Scientist: The target is a short-chain dehydrogenase from Burkholderia sp. WAC0059. Its site combines an exposed strand edge, greasy helix faces and a charged rim. How does a 64-residue minibinder cover the hydrophobic surface while satisfying the polar groups?

The target sequence: MTPMRLLESRSFQVAFGSIRLARNLPGQLKTPGTLAFMSPHRGSVAANAEGGLEELYRASKAALNILARGIYADIREQGHTVLTIHPGWAATSMGTLNGTVEAGIDVDTSVRGVADVVERHRRCGDHLYVDDEDRQWPW

The starting binder: MSDDDADEIIIFFGGAAPLILRRGSPDRRRRILRDFLRAAQEASESGDPEAARRAAREVNERYR

Colleague: Every structure and binding effect here is computed, and none is measured. The binder's first strand pairs with target T34, A36 and M38, while its first helix lies along the target helix bearing V111, A115 and V118. Each step edits the parent sequence, meaning the best design so far.

Scientist: Binder S46, in the first helix, has no lasting target contact. Would you expect S to A at position 46 to loosen the hold?

Colleague: No, the predicted hold is about the same, so the parent sequence stays. Alanine also makes no lasting contact, which may be why, although binder Q41 loses its hydrogen bond to target W89.

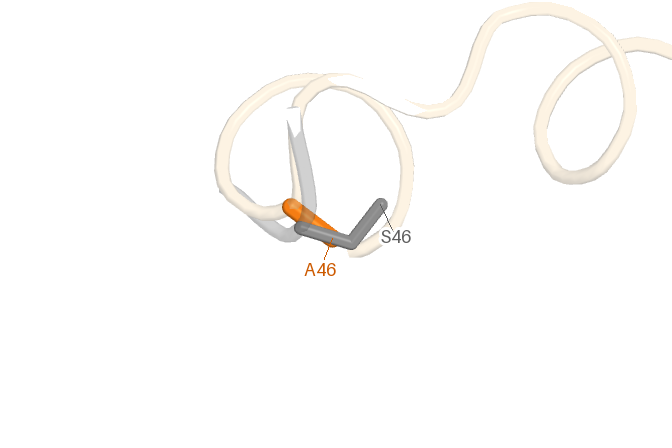
S to A at position 46, old side chain gray and new orange, with no target residue (blue when present) near enough to draw. Here and below, any dashes link polar atoms that lie close in one sampled model; some don't hold up in repeat predictions, and the text doesn't count them.

Scientist: Binder loop residue D7 forms salt bridges with target R122 and R123. Predict what D to A at position 7 does for engagement.

Colleague: Stronger predicted engagement, so the edit is carried forward. A7 touches target L29 and makes backbone hydrogen bonds with Q28 and K30, while binder E8 gains a salt bridge to K30. Releasing the arginines probably lets this end of the binder settle against the target loop.

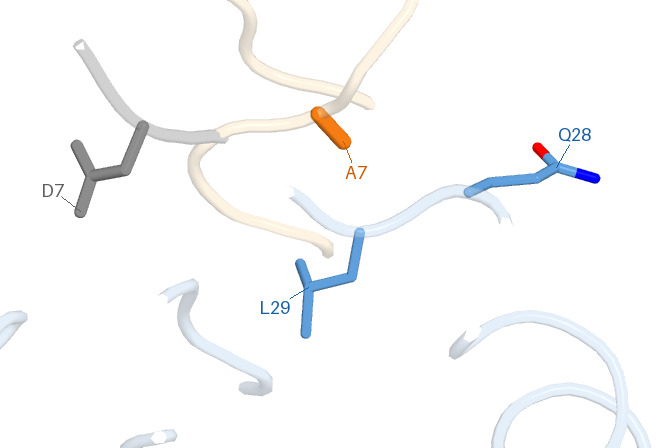
D to A at position 7 beside target Q28 and L29, with the old binder laid onto the new pose.

Scientist: Binder F12 nestles among target S18, L21, A22, L25 and F37, its backbone paired with A36 and M38. On the binder helix, R29 pairs with target E119, and L37 touches W89, V111 and V114. How does binding compare with F to Q at position 12, R to M at position 29 and L to P at position 37?

Colleague: It is predicted to be far weaker, with a shifted pose, so we discard them. Q12 keeps the backbone pairing but touches just S18 and F37, M29 meets A115 and V118, and P37 retains only W89. Lost hydrophobic contact and a helix strained by proline could each contribute.

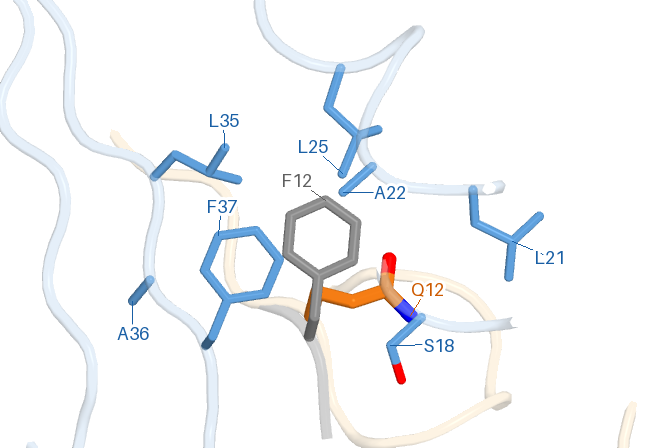
F to Q at position 12, with target S18, L21, A22 and F37.

Scientist: Binder I11 touches target M38, R38 pairs with target D108, and Q41 hydrogen-bonds to W89. Give me a call on I to L at position 11, R to A at position 38 and Q to Y at position 41: keep, cut or indifferent?

Colleague: Indifferent; modelled binding is flat, and the parent sequence stands. L11 touches A36 and M38, binder A38 grazes V111, and Y41 meets target A90 and V107. New packing may offset the lost polar bonds.

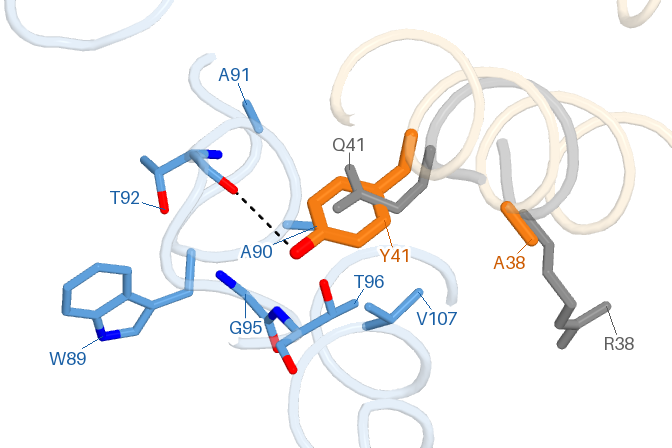
Q to Y at position 41 and R to A at position 38, with target W89, A90 and V107.

Scientist: Binder F12 still fills its hydrophobic pocket and pairs with the target strand. Would F to P at position 12 bind any differently?

Colleague: Yes, more weakly in the prediction, so F12 stays. Proline touches S18, L21 and F37 but loses the backbone bonds to A36 and M38. It lacks an amide hydrogen and restricts the backbone, which probably suits strand pairing poorly.

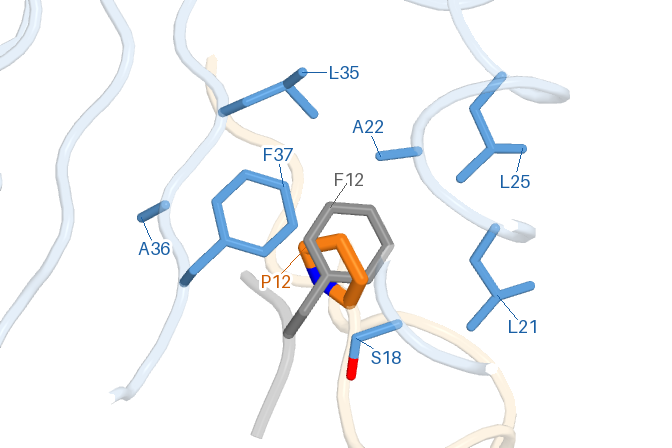
F to P at position 12, with target S18, L21, A36 and F37.

Scientist: Binder Q41 hydrogen-bonds to target W89. Is Q to G at position 41 a gain-of-affinity edit?

Colleague: No, predicted affinity is essentially unchanged, and Q41 stays. Glycine makes no lasting contact, suggesting that hydrogen bond contributes little.

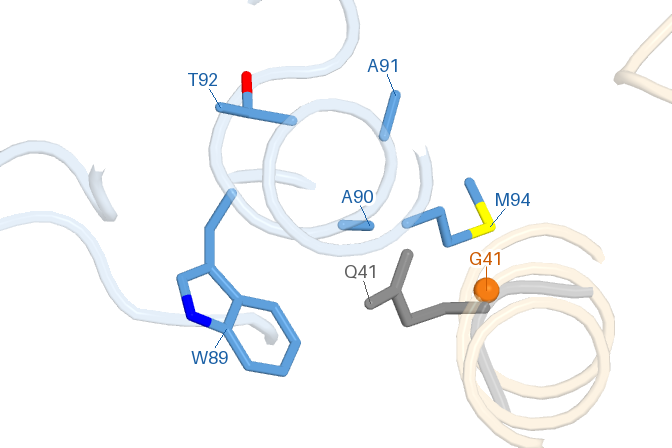
Q to G at position 41, near target W89 and A90.

Scientist: P49, in the binder's second helix, only brushes target R10. Would you expect P to E at position 49 to loosen the hold?

Colleague: No, the computed hold is about the same, so we leave it out. E49 forms a salt bridge with R10, but such a peripheral pair may barely repay the cost of shedding water.

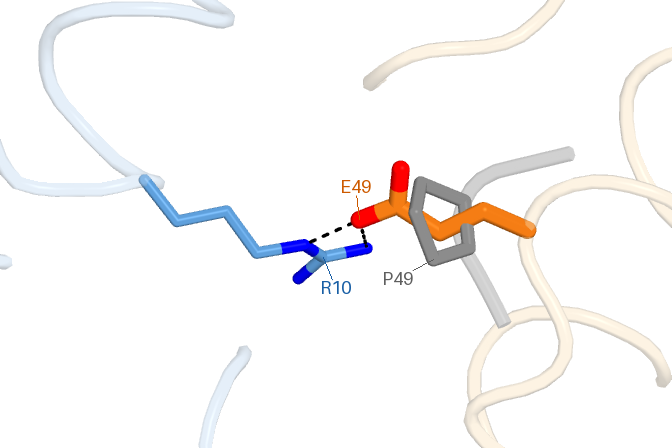
P to E at position 49, with target R10.

Scientist: Binder F12 occupies its pocket, L33 touches target A115 and V118, and Q41 bonds to W89. Predict the consequence of F to P at position 12, L to I at position 33 and Q to R at position 41.

Colleague: Probably no change in modelled engagement, so none is adopted. P12 touches target S18, L35 and F37 without the backbone pairing, I33 keeps leucine's partners, and R41 rests against W89 and V107. Since proline alone hurts, one or both companions may compensate.

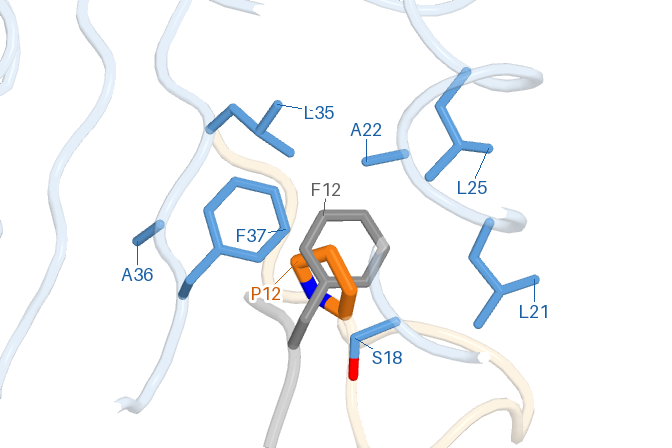
F to P at position 12, with target S18, L35 and F37.

Scientist: Binder I20, on the second strand, and S46 have no lasting target contact, while Q41 bonds to W89. Describe binding with I to H at position 20, Q to R at position 41 and S to A at position 46.

Colleague: It is predicted to be tighter, and all three enter the parent sequence. H20 reaches target Q28, R41 lies against W89 and V107, and A46 stays clear. Arginine's long chain and flat tip can suit an aromatic neighbour, but this step cannot assign the credit.

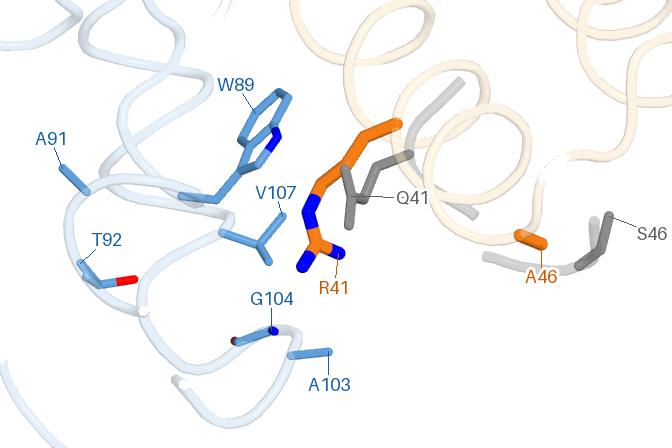
Q to R at position 41 and S to A at position 46, with target W89 and V107.

Scientist: Binder E8 now pairs with target K30, R122 and R123, and G14's backbone bonds to S18. Binder R30 touches A115 and E119 and pairs with D116. Keep, cut or indifferent on E to D at position 8, G to M at position 14 and R to Q at position 30?

Colleague: Cut; predicted binding worsens. The shorter D8 keeps K30 but loses the arginines, M14 trades the S18 bond for a glancing touch of target V14, and Q30 hydrogen-bonds to A115 and D116 without a salt bridge. Weaker charge pairing and lost glycine flexibility are both plausible causes.

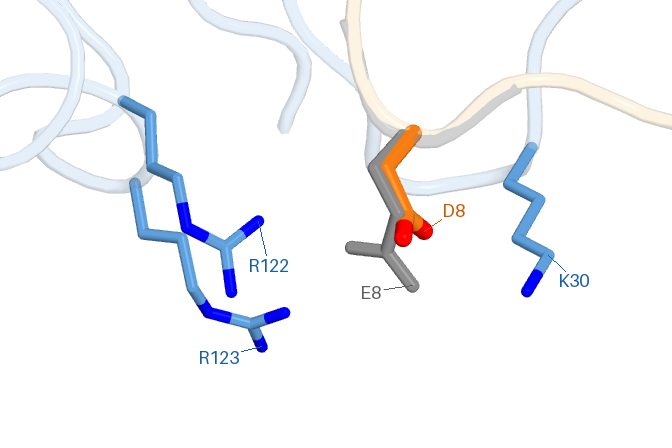
E to D at position 8, with target K30, R122 and R123.

Scientist: Along the binder helix, P26 grazes target E119, R30 pairs with D116, and R41 touches W89 and V107. Would P to A at position 26, R to T at position 30 and R to E at position 41 change binding?

Colleague: Yes, it weakens in the model, so they are dropped. A26 touches E119, but T30 keeps only A115 and E41 only W89. Making the binder more negative beside an acidic target helix is probably unfavorable.

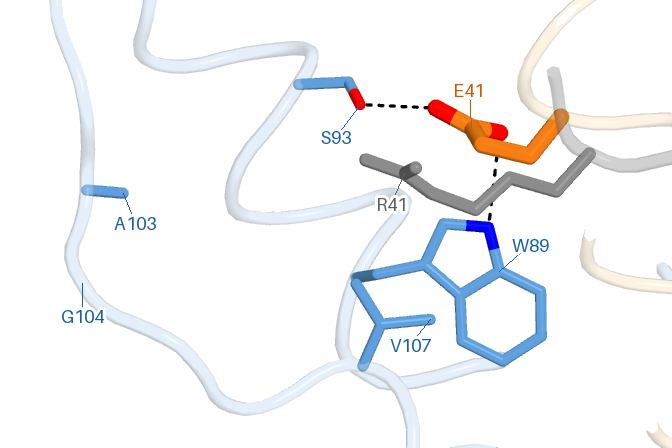
R to E at position 41, with target W89 and V107.

Scientist: In this parent sequence, F12 touches target S18, L21, A22, L35 and F37. Is F to P at position 12 a gain of affinity here?

Colleague: No, predicted affinity falls steeply, and F12 stays. Proline contacts L25, L35 and F37, while binder F13 loses W89. The backbone pairing disappears again, likely part of the cost.

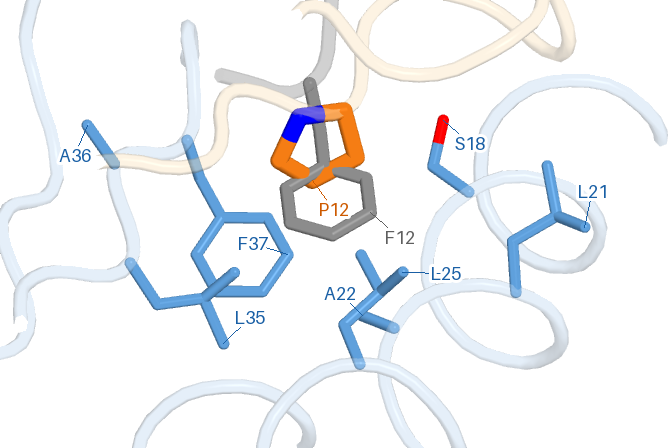
F to P at position 12, with target L25, L35 and F37.

Scientist: Binder A7 bonds to the backbone of target Q28 and K30, while binder R30 and R38 pair with D116 and D108. Would A to L at position 7, R to H at position 30 and R to F at position 38 loosen the hold?

Colleague: Yes, the predicted hold loosens, so none is kept. L7 retains the backbone bonds, H30 touches target R112 and A115, and F38 covers V107, D108 and V111. The added packing apparently cannot replace the lost salt bridges.

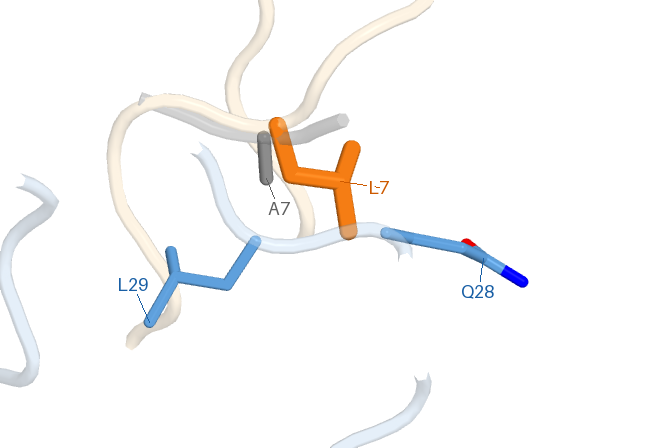
A to L at position 7, with target Q28 and L29.

Scientist: Binder E8 pairs with target K30, R122 and R123, F12 fills its pocket, and R41 touches W89 and V107. Predict engagement after E to Y at position 8, F to Y at position 12 and R to F at position 41.

Colleague: Far weaker predicted engagement, so we reject them. Y8 loses the salt bridges, Y12 hydrogen-bonds to the backbone of A22, and F41 keeps arginine's partners. The pose shifts, and binder A7 and G14 lose their hydrogen bonds. The missing charge or a hydroxyl crowding the pocket could be responsible.

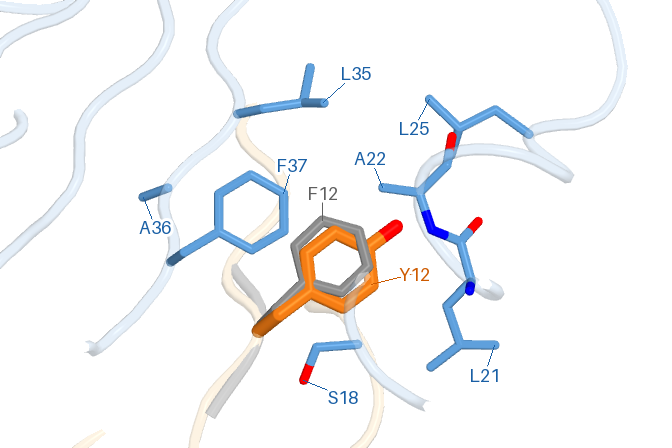
F to Y at position 12, with target S18, L21, A22 and F37.

Scientist: Binder R30 lies against target A115 and E119 and pairs with D116. How does R to M at position 30 alone compare?

Colleague: It is predicted to bind more weakly, so arginine stays. Methionine keeps only A115. Length without charge seems insufficient, consistent with the setbacks in steps containing glutamine, threonine or histidine here.

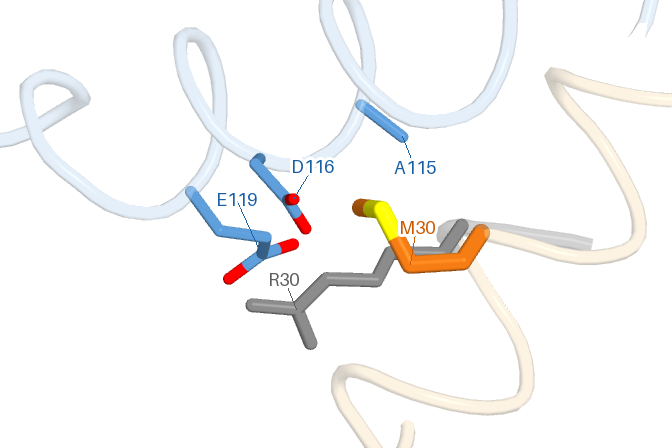
R to M at position 30, with target A115, D116 and E119.

Scientist: Binder L33 sits against target A115 and V118. Your call on L to R at position 33?

Colleague: Cut; computed binding worsens greatly. R33 keeps those contacts and even adds a salt bridge to E119 and a hydrogen bond to A115, but binder G14 loses S18 and H20 loses Q28. Putting charge into a hydrophobic seam probably costs more than the new bonds return.

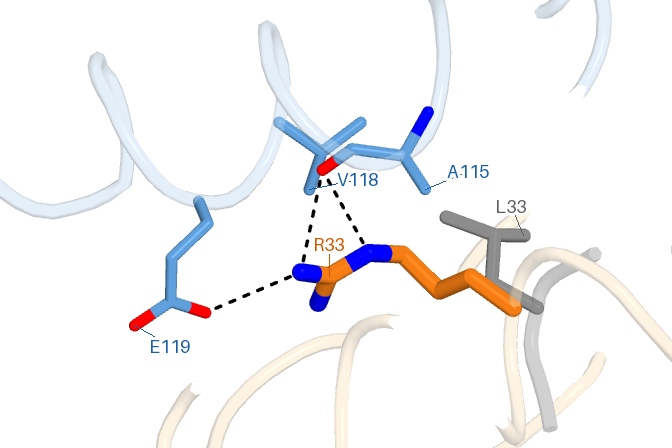
L to R at position 33, with target A115, V118 and E119.

Scientist: With that leucine still against A115 and V118, would L to I at position 33 bind any differently?

Colleague: Yes, more strongly in the prediction, and it joins the parent sequence. I33 has the same partners, while binder I11 gains A36 and E8 loses R123. The different branching may fit better, though the contacts don't explain the gain.

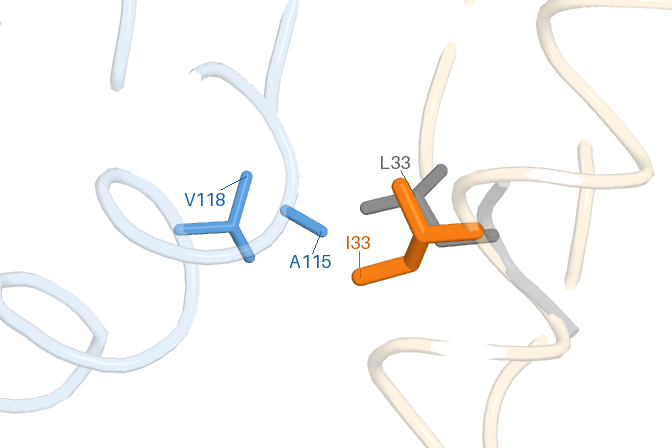
L to I at position 33, with target A115 and V118.

Scientist: Binder F12 now touches target S18, L21, A22 and F37. With I33 and R41 in place, is F to P at position 12 a gain-of-affinity edit?

Colleague: No, it sharply reduces predicted affinity and is dropped. Proline meets L25, L35 and F37 and again forfeits the backbone pairing. The earlier apparent compensation does not recur against this parent sequence, which already has both companions.

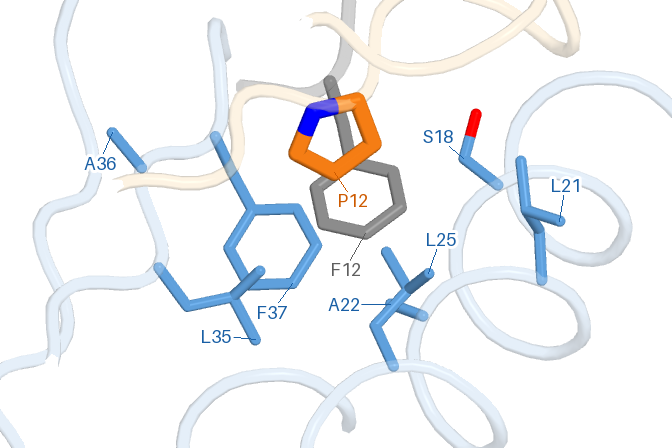
F to P at position 12, with target L25, L35, A36 and F37.

Scientist: Which design comes out best overall?

Colleague: The one with A7, H20, I33, R41 and A46. It is predicted to bind far better than the start, with a confidently modelled interface.

Its sequence: MSDDDAAEIIIFFGGAAPLHLRRGSPDRRRRIIRDFLRAAREASEAGDPEAARRAAREVNERYR

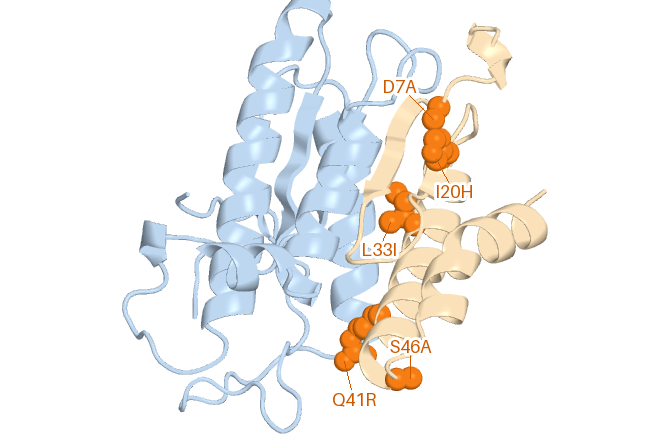
The whole final complex, target pale blue and binder pale orange, with side chains that differ from the start as orange spheres.

Scientist: So what does this target want from a binder?

Colleague: The predictions favor a binder strand whose positions 8, 10 and 12 pair with target T34, A36 and M38, with hydrophobic side chains from 9 through 13 and phenylalanine at 12. Alanine at 7 extends the backbone bonding into the target loop.

On the binder helix, they favor isoleucine at 33 against target A115 and V118, and arginine at 30 for D116. Binder E8, G14, H20, L37 and R41 also look useful, though their support comes from combined edits. Alanine at 46 alone, or an extra salt bridge from 49, adds little.

They disfavor proline at 12, arginine at 33 and giving up the positive charge at 30. The modelled site suits continuous backbone pairing, a snug nonpolar centre and complementary charges kept at the rim.